Scientist: The target is a putative acetyltransferase from Lactobacillales: MILTIETLSVQPNQALQTYLSNVDRLEGGFSNPADKSDLLNEHAFIAWLQRMDNHAHGIDLPAGFVNQTLYFFKNDDRYVGIGKLRHRLTPALYVDGGHIAYGGVPHELRGHGIGTDMLHLLLIEAQQLGIQTPRATTTLNNFASQHILQANGFTQVGKNKKHLIFELQKKQQ

The starting binder is a nanobody, numbered sequentially along its chain: QVQLQESGGGLVQAGGSLRLSCAASGNSISGLAMGWYRQAPGKEREFVAAILRSGSTYYADSVKGRFTISRDNAKNTVYLQMNSLKPEDTAVYYCASISLLYWGQGTQVTVSS

This is the structural model for those sequences.
């Protein structure tokens, strides 16, 4: 299955709006970045797109936020996943959040390597942002995500009551 | 365990072409996302190109349209076709998995003006 990765565009996009309306039904601990009011109508959705574009550029960041970019994954014309990269970490985000979050794979498409491909694409994006040792978090019971991270060079570096914290180690020659 | 060995580097005039090969041994790389990275003297290592297990390709802006990554899973090999080479492409080129779990030893590419 061939995936394309895209950042948001501040314009009408019914397919994306519909996808986001359903993402709360997805497993793996990924939180929908749009709430119900953001998805209420086209004007609200465009305003939300503008806020997310602003956050990617460090504009109007809420307290405790850092620059962060949303990525959307498509197979042909269908949205099949969402990812987020925080460009840097505060002390709080270092121990609970990390750089990388992804999910939103439709249930019928799970087990086809989409999660692994999304992780790889997000690692390329992180490298382009200068993140050499990215961190990812996953819930304690998300064994599929834990396996994917470990198989791709992440090691567990921490644990709290809700999450395991993984870090990709920089390999020397 | 996977071992990666690059080849095909050398000296080439600006505007010329080179094809790098990355031969893998020890295990198959068909299930891995693979990439090329480069490091010029005095600079940090930078991303050049990637090919995912699906066949999807991704390129750094500085090489887009000039470089092409490909793979031959039957030969357990990844390639980088480099066209329209410029002096700023001079670097040691490394083959690696995108997770950075496996790295090669590198091959020198020198582009003369």
């Amino acid at each position: 299955m061939i995936l394309t990765i895209e950042t948001l565009s501040v314009q009408p996009n019914q397919a994306l709006q519909t996808y986001l309306s359903n993402v709360d039904r997805l497993e793996g601990g990924f939180s929908n970045p749009a709430d119900k009011s953001d998805l209420l109508n086209e004007h609200a959705f465009i305003a939300w797109l503008q806020r997310m574009d602003n956050h990617a550029h460090g504009i109007d960041l809420p307290a405790g936020f850092v620059n962060q970019t949303l990525y959307f994954f498509k197979n042909d014309d269908r949205y099949v996943g969402i990812g987020k990269l925080r460009h840097r970490l505060t002390p709080a985000l270092y121990v609970d959040g990390g750089h990388i979050a992804y999910g939103g794979v439709p249930h019928e498409l799970r087990g086809h390597g989409i999660g692994t491909d999304m992780l790889h694409l997000l690692l390329i994006e992180a490298q382009q942002l200068g993140i050499q040792t990215p961190r990812a978090t996953t819930t304690l019971n998300n064994f599929a995500s834990q396996h994917i991270l470990q198989a791709n060079g992440f090691t567990q570096v921490g644990k709290n009551k809700k999450h395991l914290i993984f870090e990709l180690q920089k390999k020397q020659q | 365990q996977v071992q990666l060995q690059e080849s095909g580097g050398g000296l080439v005039q600006a505007g010329g072409s080179l094809r790098l090969s990355c031969a893998a041994s020890g295990n198959s790389i068909s299930g891995l996302a693979m990439g090329w990275y480069r490091q010029a003297p005095g600079k940090e290592r930078e991303f050049v190109a990637a090919i995912l297990r699906s066949g999807s390709t991704y390129y750094a802006d500085s090489v887009k349209g000039r470089f092409t990554i490909s793979r031959d899973n039957a030969k357990n090999t990844v390639y980088l076709q480099m066209n329209s080479l410029k002096p700023e492409d001079t670097a040691v080129y490394y083959c690696a998995s995108i997770s950075l779990l496996y790295w090669g030893q590198g091959t020198q590419v020198t582009v003369s003006s």

None of these binders has been made or tested, so all structures and binding effects are predictions.

How does Ala33 to Pro compare with the starting design, our first template? This alanine, in the binder's CDR1 loop, rests against the target's His120.

Colleague: It is predicted to underperform the template by a wide margin, and no reliable bound arrangement emerges. Proline removes a backbone NH and restricts the chain, which may distort the binder beside His120.

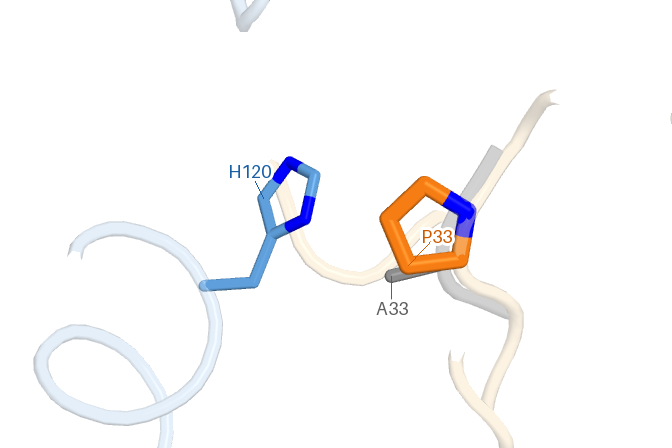
Ala33 to Pro near target His120, with the old side chain gray, the new one orange and the target blue. Only one of the repeated predictions is pictured each time, with dashes for its possible hydrogen bonds; the discussion ignores those that don't recur across predictions.

Scientist: Does Ser99 to Asn, in CDR3, improve or worsen binding? The serine touches target Asn152.

Colleague: It improves predicted binding, so this mutant becomes the template. Asn99 hydrogen-bonds to the backbone of Asn152, probably because its longer amide side chain reaches a partner that serine cannot.

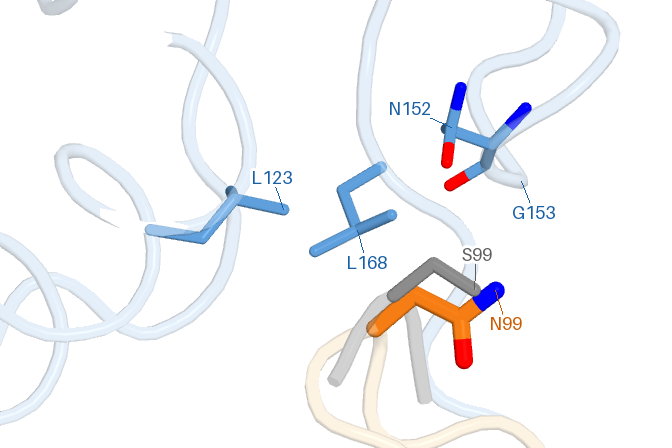
Ser99 to Asn, with target Leu123, Asn152, Gly153 and Leu168.

Scientist: Should Leu52 to Gln count as a gain-of-binding mutation? This CDR2 leucine lies against Asp117, His120 and Leu121 on a target helix.

Colleague: No, it is predicted to lose heavily, with no convincing placement on the target. A polar amide is presumably a poor substitute for a hydrophobic group covering Leu121 and His120.

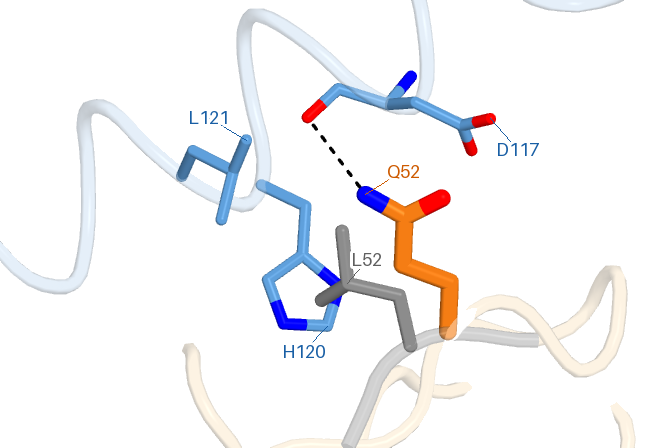
Leu52 to Gln, with target Asp117, His120 and Leu121.

Scientist: Could Ile98 to Phe boost affinity? In CDR3, Ile98 contacts target Ile124, and its backbone hydrogen-bonds to target Gln127.

Colleague: No, predicted affinity falls sharply, and the binding geometry becomes uncertain. The rigid ring may not fit where isoleucine meets Ile124, which could also displace the backbone hydrogen bond.

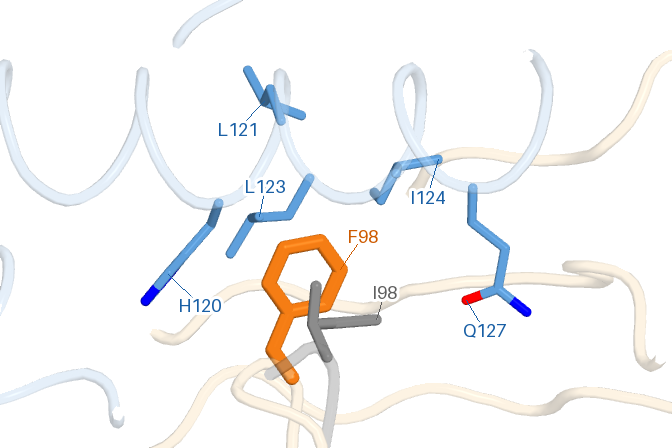
Ile98 to Phe, with target His120, Ile124 and Gln127.

Scientist: Is Asn99 to Leu likely to make the binder stickier? The asparagine bonds to the backbone of target Asn152.

Colleague: No, it is expected to be less sticky. Leucine still touches Asn152, but its side chain cannot hydrogen-bond. Since the two residues are similar in size, the amide appears to be what matters.

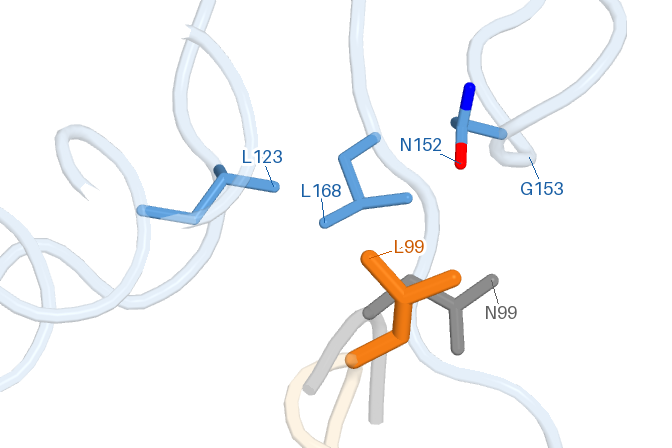
Asn99 to Leu, with target Leu123, Asn152, Gly153 and Leu168.

Scientist: Leu100, also in CDR3, leans on target Gln127. How does Leu100 to Thr compare with the template?

Colleague: It is predicted to underperform. Threonine only grazes Gln127, although binder Asn99 gains packing against target Asn152, and binder Leu101 against target Gly153. Those additions apparently do not make up for losing leucine's reach.

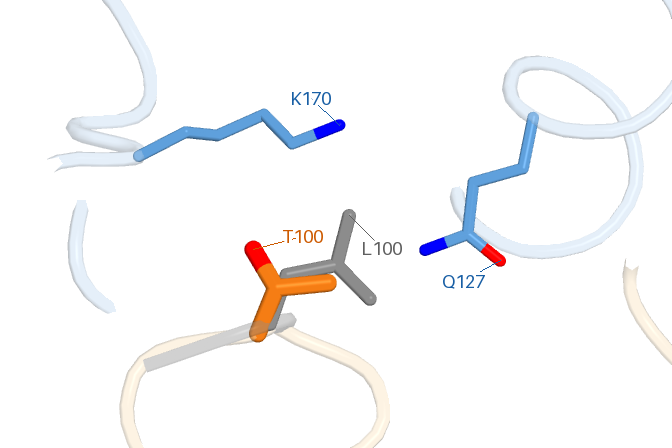
Leu100 to Thr, with target Gln127 and Lys170.

Scientist: Can you tell me whether Ser54 to Thr helps or hurts? This CDR2 serine hydrogen-bonds to target Asp117.

Colleague: It worsens modelled binding. Threonine keeps a hydroxyl but merely brushes target Met1 and Asp117, perhaps because its methyl group hinders the bonding orientation. Farther away, binder Asn99 trades its hydrogen bond to target Asn152 for simple contact, so the cost may not be purely local.

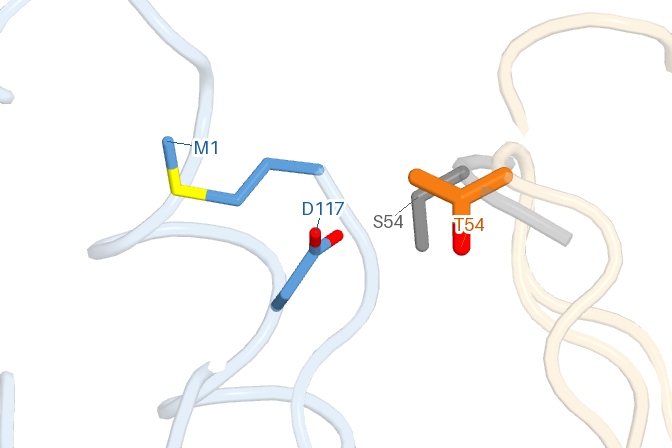
Ser54 to Thr, with target Met1 and Asp117.

Scientist: Would Leu100 to Pro be a gain-of-binding mutation? It replaces the leucine lying against target Gln127.

Colleague: No, a large loss is predicted, with no dependable model of the complex. Proline lacks leucine's reach and may also bend CDR3, unsettling the neighbouring Ile98 and Asn99.

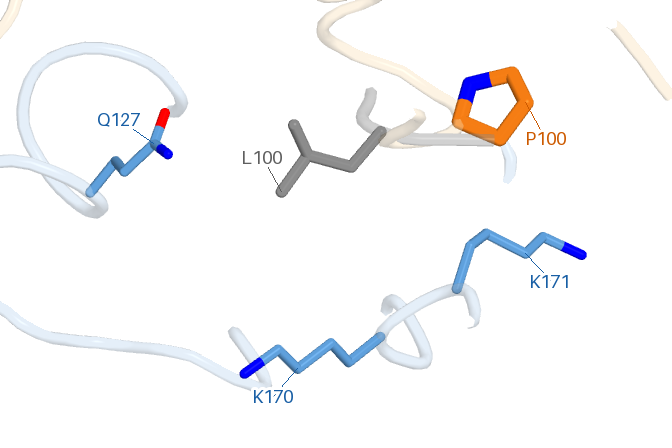
Leu100 to Pro, with target Gln127, Lys170 and Lys171.

Scientist: Could Tyr58 to Met, in CDR2, strengthen binding? In the template, the tyrosine contacts target Leu121.

Colleague: Yes, it is predicted to boost binding, and the new template carries both Met58 and Asn99. Methionine touches target Leu121, Ile124 and Glu125. Its flexible, hydrophobic chain probably follows the helix surface better than a flat ring does.

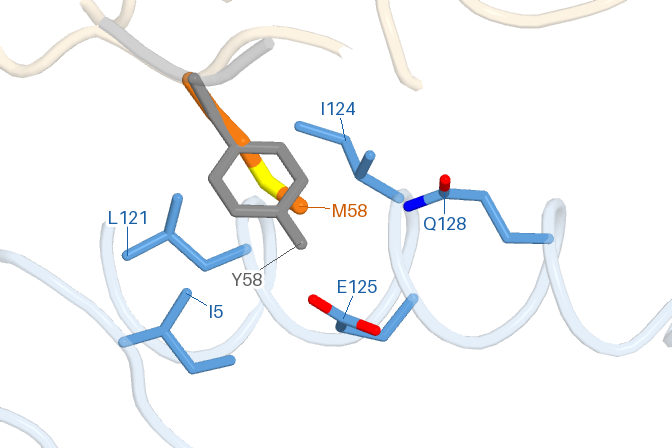
Tyr58 to Met, with target Leu121, Ile124 and Glu125.

Scientist: Would Leu52 to Asn make this template stickier? The leucine still covers target Asp117, His120 and Leu121.

Colleague: No, the mutant is expected to be far less sticky, and its position on the target is unresolved. Asparagine is about leucine's size but polar, which, as with glutamine, suggests that this spot needs hydrophobic contact.

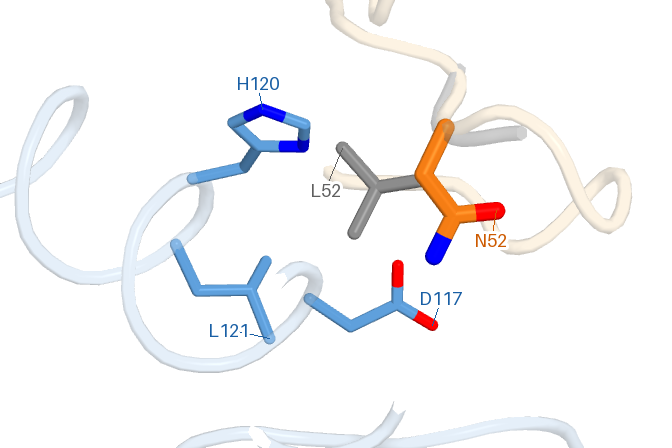
Leu52 to Asn, laid onto the template's pose, with target Asp117, His120 and Leu121.

Scientist: How do you evaluate Ile98 to Gln? The isoleucine meets target Ile124 and holds target Gln127 through a backbone hydrogen bond.

Colleague: It is predicted to fall far below the template, with no trustworthy bound structure. Glutamine could in principle keep the backbone bond, so the side chain is the likelier cause. Together with phenylalanine, it points to a need for something both compact and nonpolar.

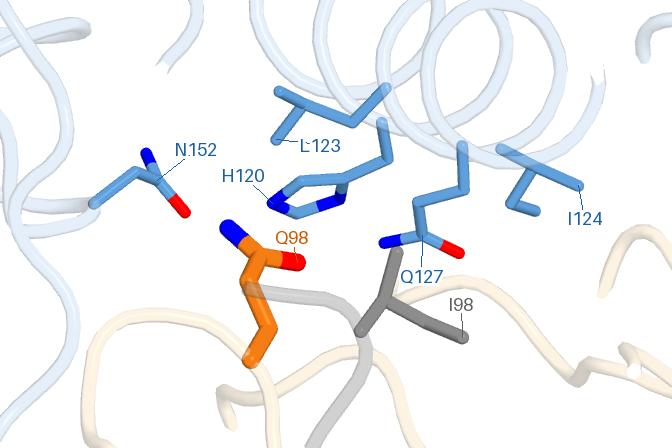
Ile98 to Gln, laid onto the template's pose, with target His120, Ile124 and Gln127.

Scientist: Does Leu52 to Tyr improve or worsen binding, given the leucine's contacts with target Asp117, His120 and Leu121?

Colleague: It greatly worsens computed binding, leaving no clear binding mode. Tyrosine offers nonpolar surface, but as a bulky ring tipped with a hydroxyl. Shape therefore seems to count here along with hydrophobicity.

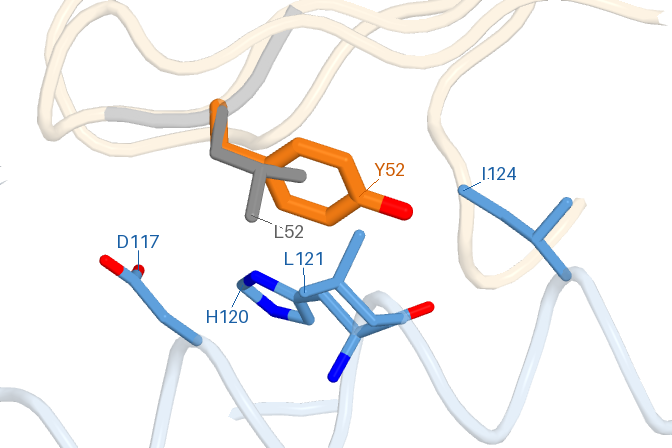
Leu52 to Tyr, laid onto the template's pose, with target Asp117, His120, Leu121 and Ile124.

Scientist: Ser56 in CDR2 hydrogen-bonds to the backbone of Leu3, near the target's N terminus. Should Ser56 to Val be considered a gain?

Colleague: No, it loses a great deal of predicted binding and cannot be placed with confidence. Valine has no hydroxyl, so it may leave that stretch of target backbone covered but without a polar partner.

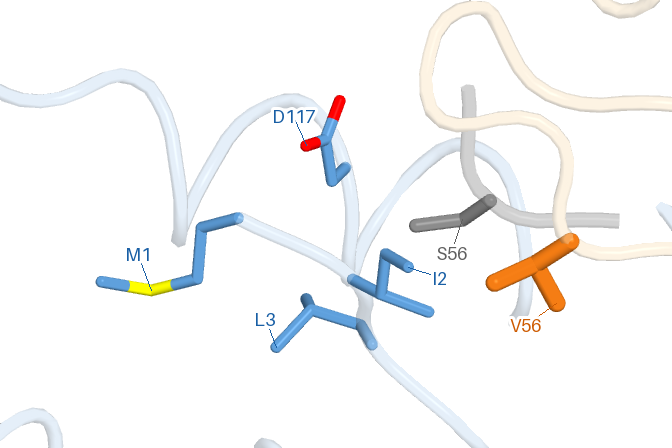
Ser56 to Val, with target Met1, Ile2, Leu3 and Asp117.

Scientist: Could Ser56 to Ile raise affinity? It replaces the same serine bonded to target Leu3.

Colleague: No, expected affinity drops steeply, again without a credible complex. Although the target's first three residues are hydrophobic, extra hydrocarbon apparently cannot replace a hydrogen bond to their backbone.

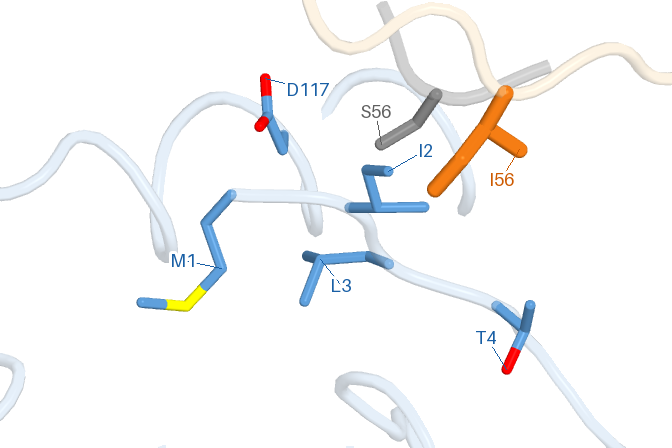
Ser56 to Ile, with target Met1, Ile2, Leu3, Thr4 and Asp117.

Scientist: Is Asn99 to Ala likely to make the binder stickier? In this template, the asparagine hydrogen-bonds to the backbone of target Asn152 and rests against target Leu168.

Colleague: No, it is predicted to be far less sticky. Alanine hardly reaches either residue, and binder Leu100 also loses its contact with target Gln127. Giving up packing as well as the hydrogen bond may explain why the loss is so large.

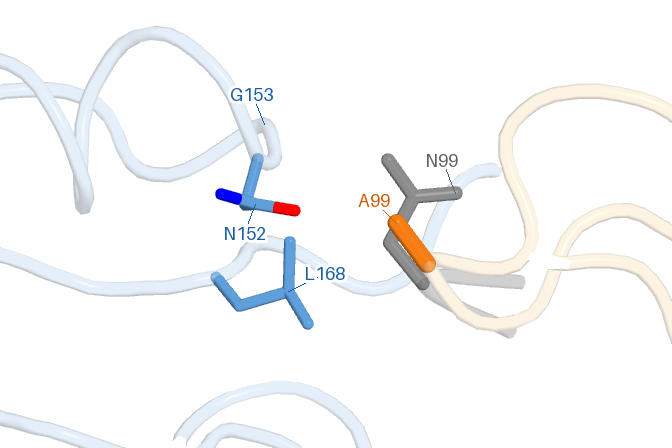
Asn99 to Ala, with target Asn152, Gly153 and Leu168.

Scientist: How does Ser56 to Met compare with the template? This is the serine that hydrogen-bonds to the target's Leu3 backbone.

Colleague: It is expected to underperform badly, with no well-defined fit. Methionine is unbranched, so branching alone cannot explain the losses at this position. All three replacements lack the hydroxyl and add bulk, and either change could be responsible.

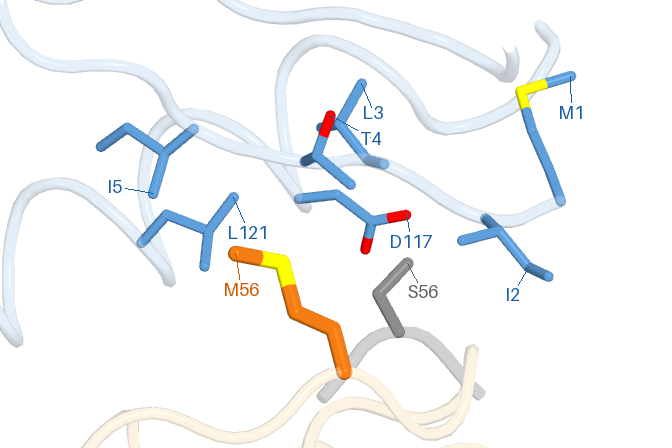
Ser56 to Met, with target Met1, Ile2, Leu3, Ile5, Asp117 and Leu121.

Scientist: Which design is best overall?

Colleague: The template carrying Ser99 to Asn and Tyr58 to Met. It is predicted to bind far better than the starting nanobody, and its interface is modelled with confidence. Its sequence is: QVQLQESGGGLVQAGGSLRLSCAASGNSISGLAMGWYRQAPGKEREFVAAILRSGSTMYADSVKGRFTISRDNAKNTVYLQMNSLKPEDTAVYYCASINLLYWGQGTQVTVSS

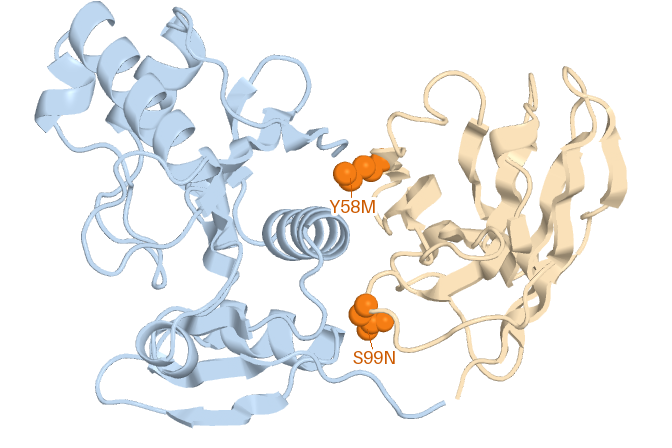
The whole final complex, with the target pale blue, the binder pale orange, and the mutated binder side chains Met58 and Asn99 as orange spheres.

Scientist: What does this target want from a binder?

Colleague: The predictions favor nonpolar, non-aromatic side chains against the target helix bearing His120, Leu121 and Ile124. On the binder, that means leucine at 52, isoleucine at 98 and flexible methionine at 58, with Ala33 beside target His120 and Leu100 reaching target Gln127.

Around that patch, they favor small polar side chains placed to hydrogen-bond: binder Ser54 to target Asp117, Ser56 to the target's Leu3 backbone, and Asn99 to its Asn152 backbone. The binder's Tyr37 and Ile98 backbone also bond to target Gln127, while its Phe47 and Trp103 touch target Ile124 and Gln173, respectively. No mutant probes those three framework residues.

The predictions argue against amides or aromatic rings at binder positions 52 and 98, larger hydrophobic residues at 56, and proline at 33 or 100. They also disfavor threonine at 54 or 100, and losing the amide at 99.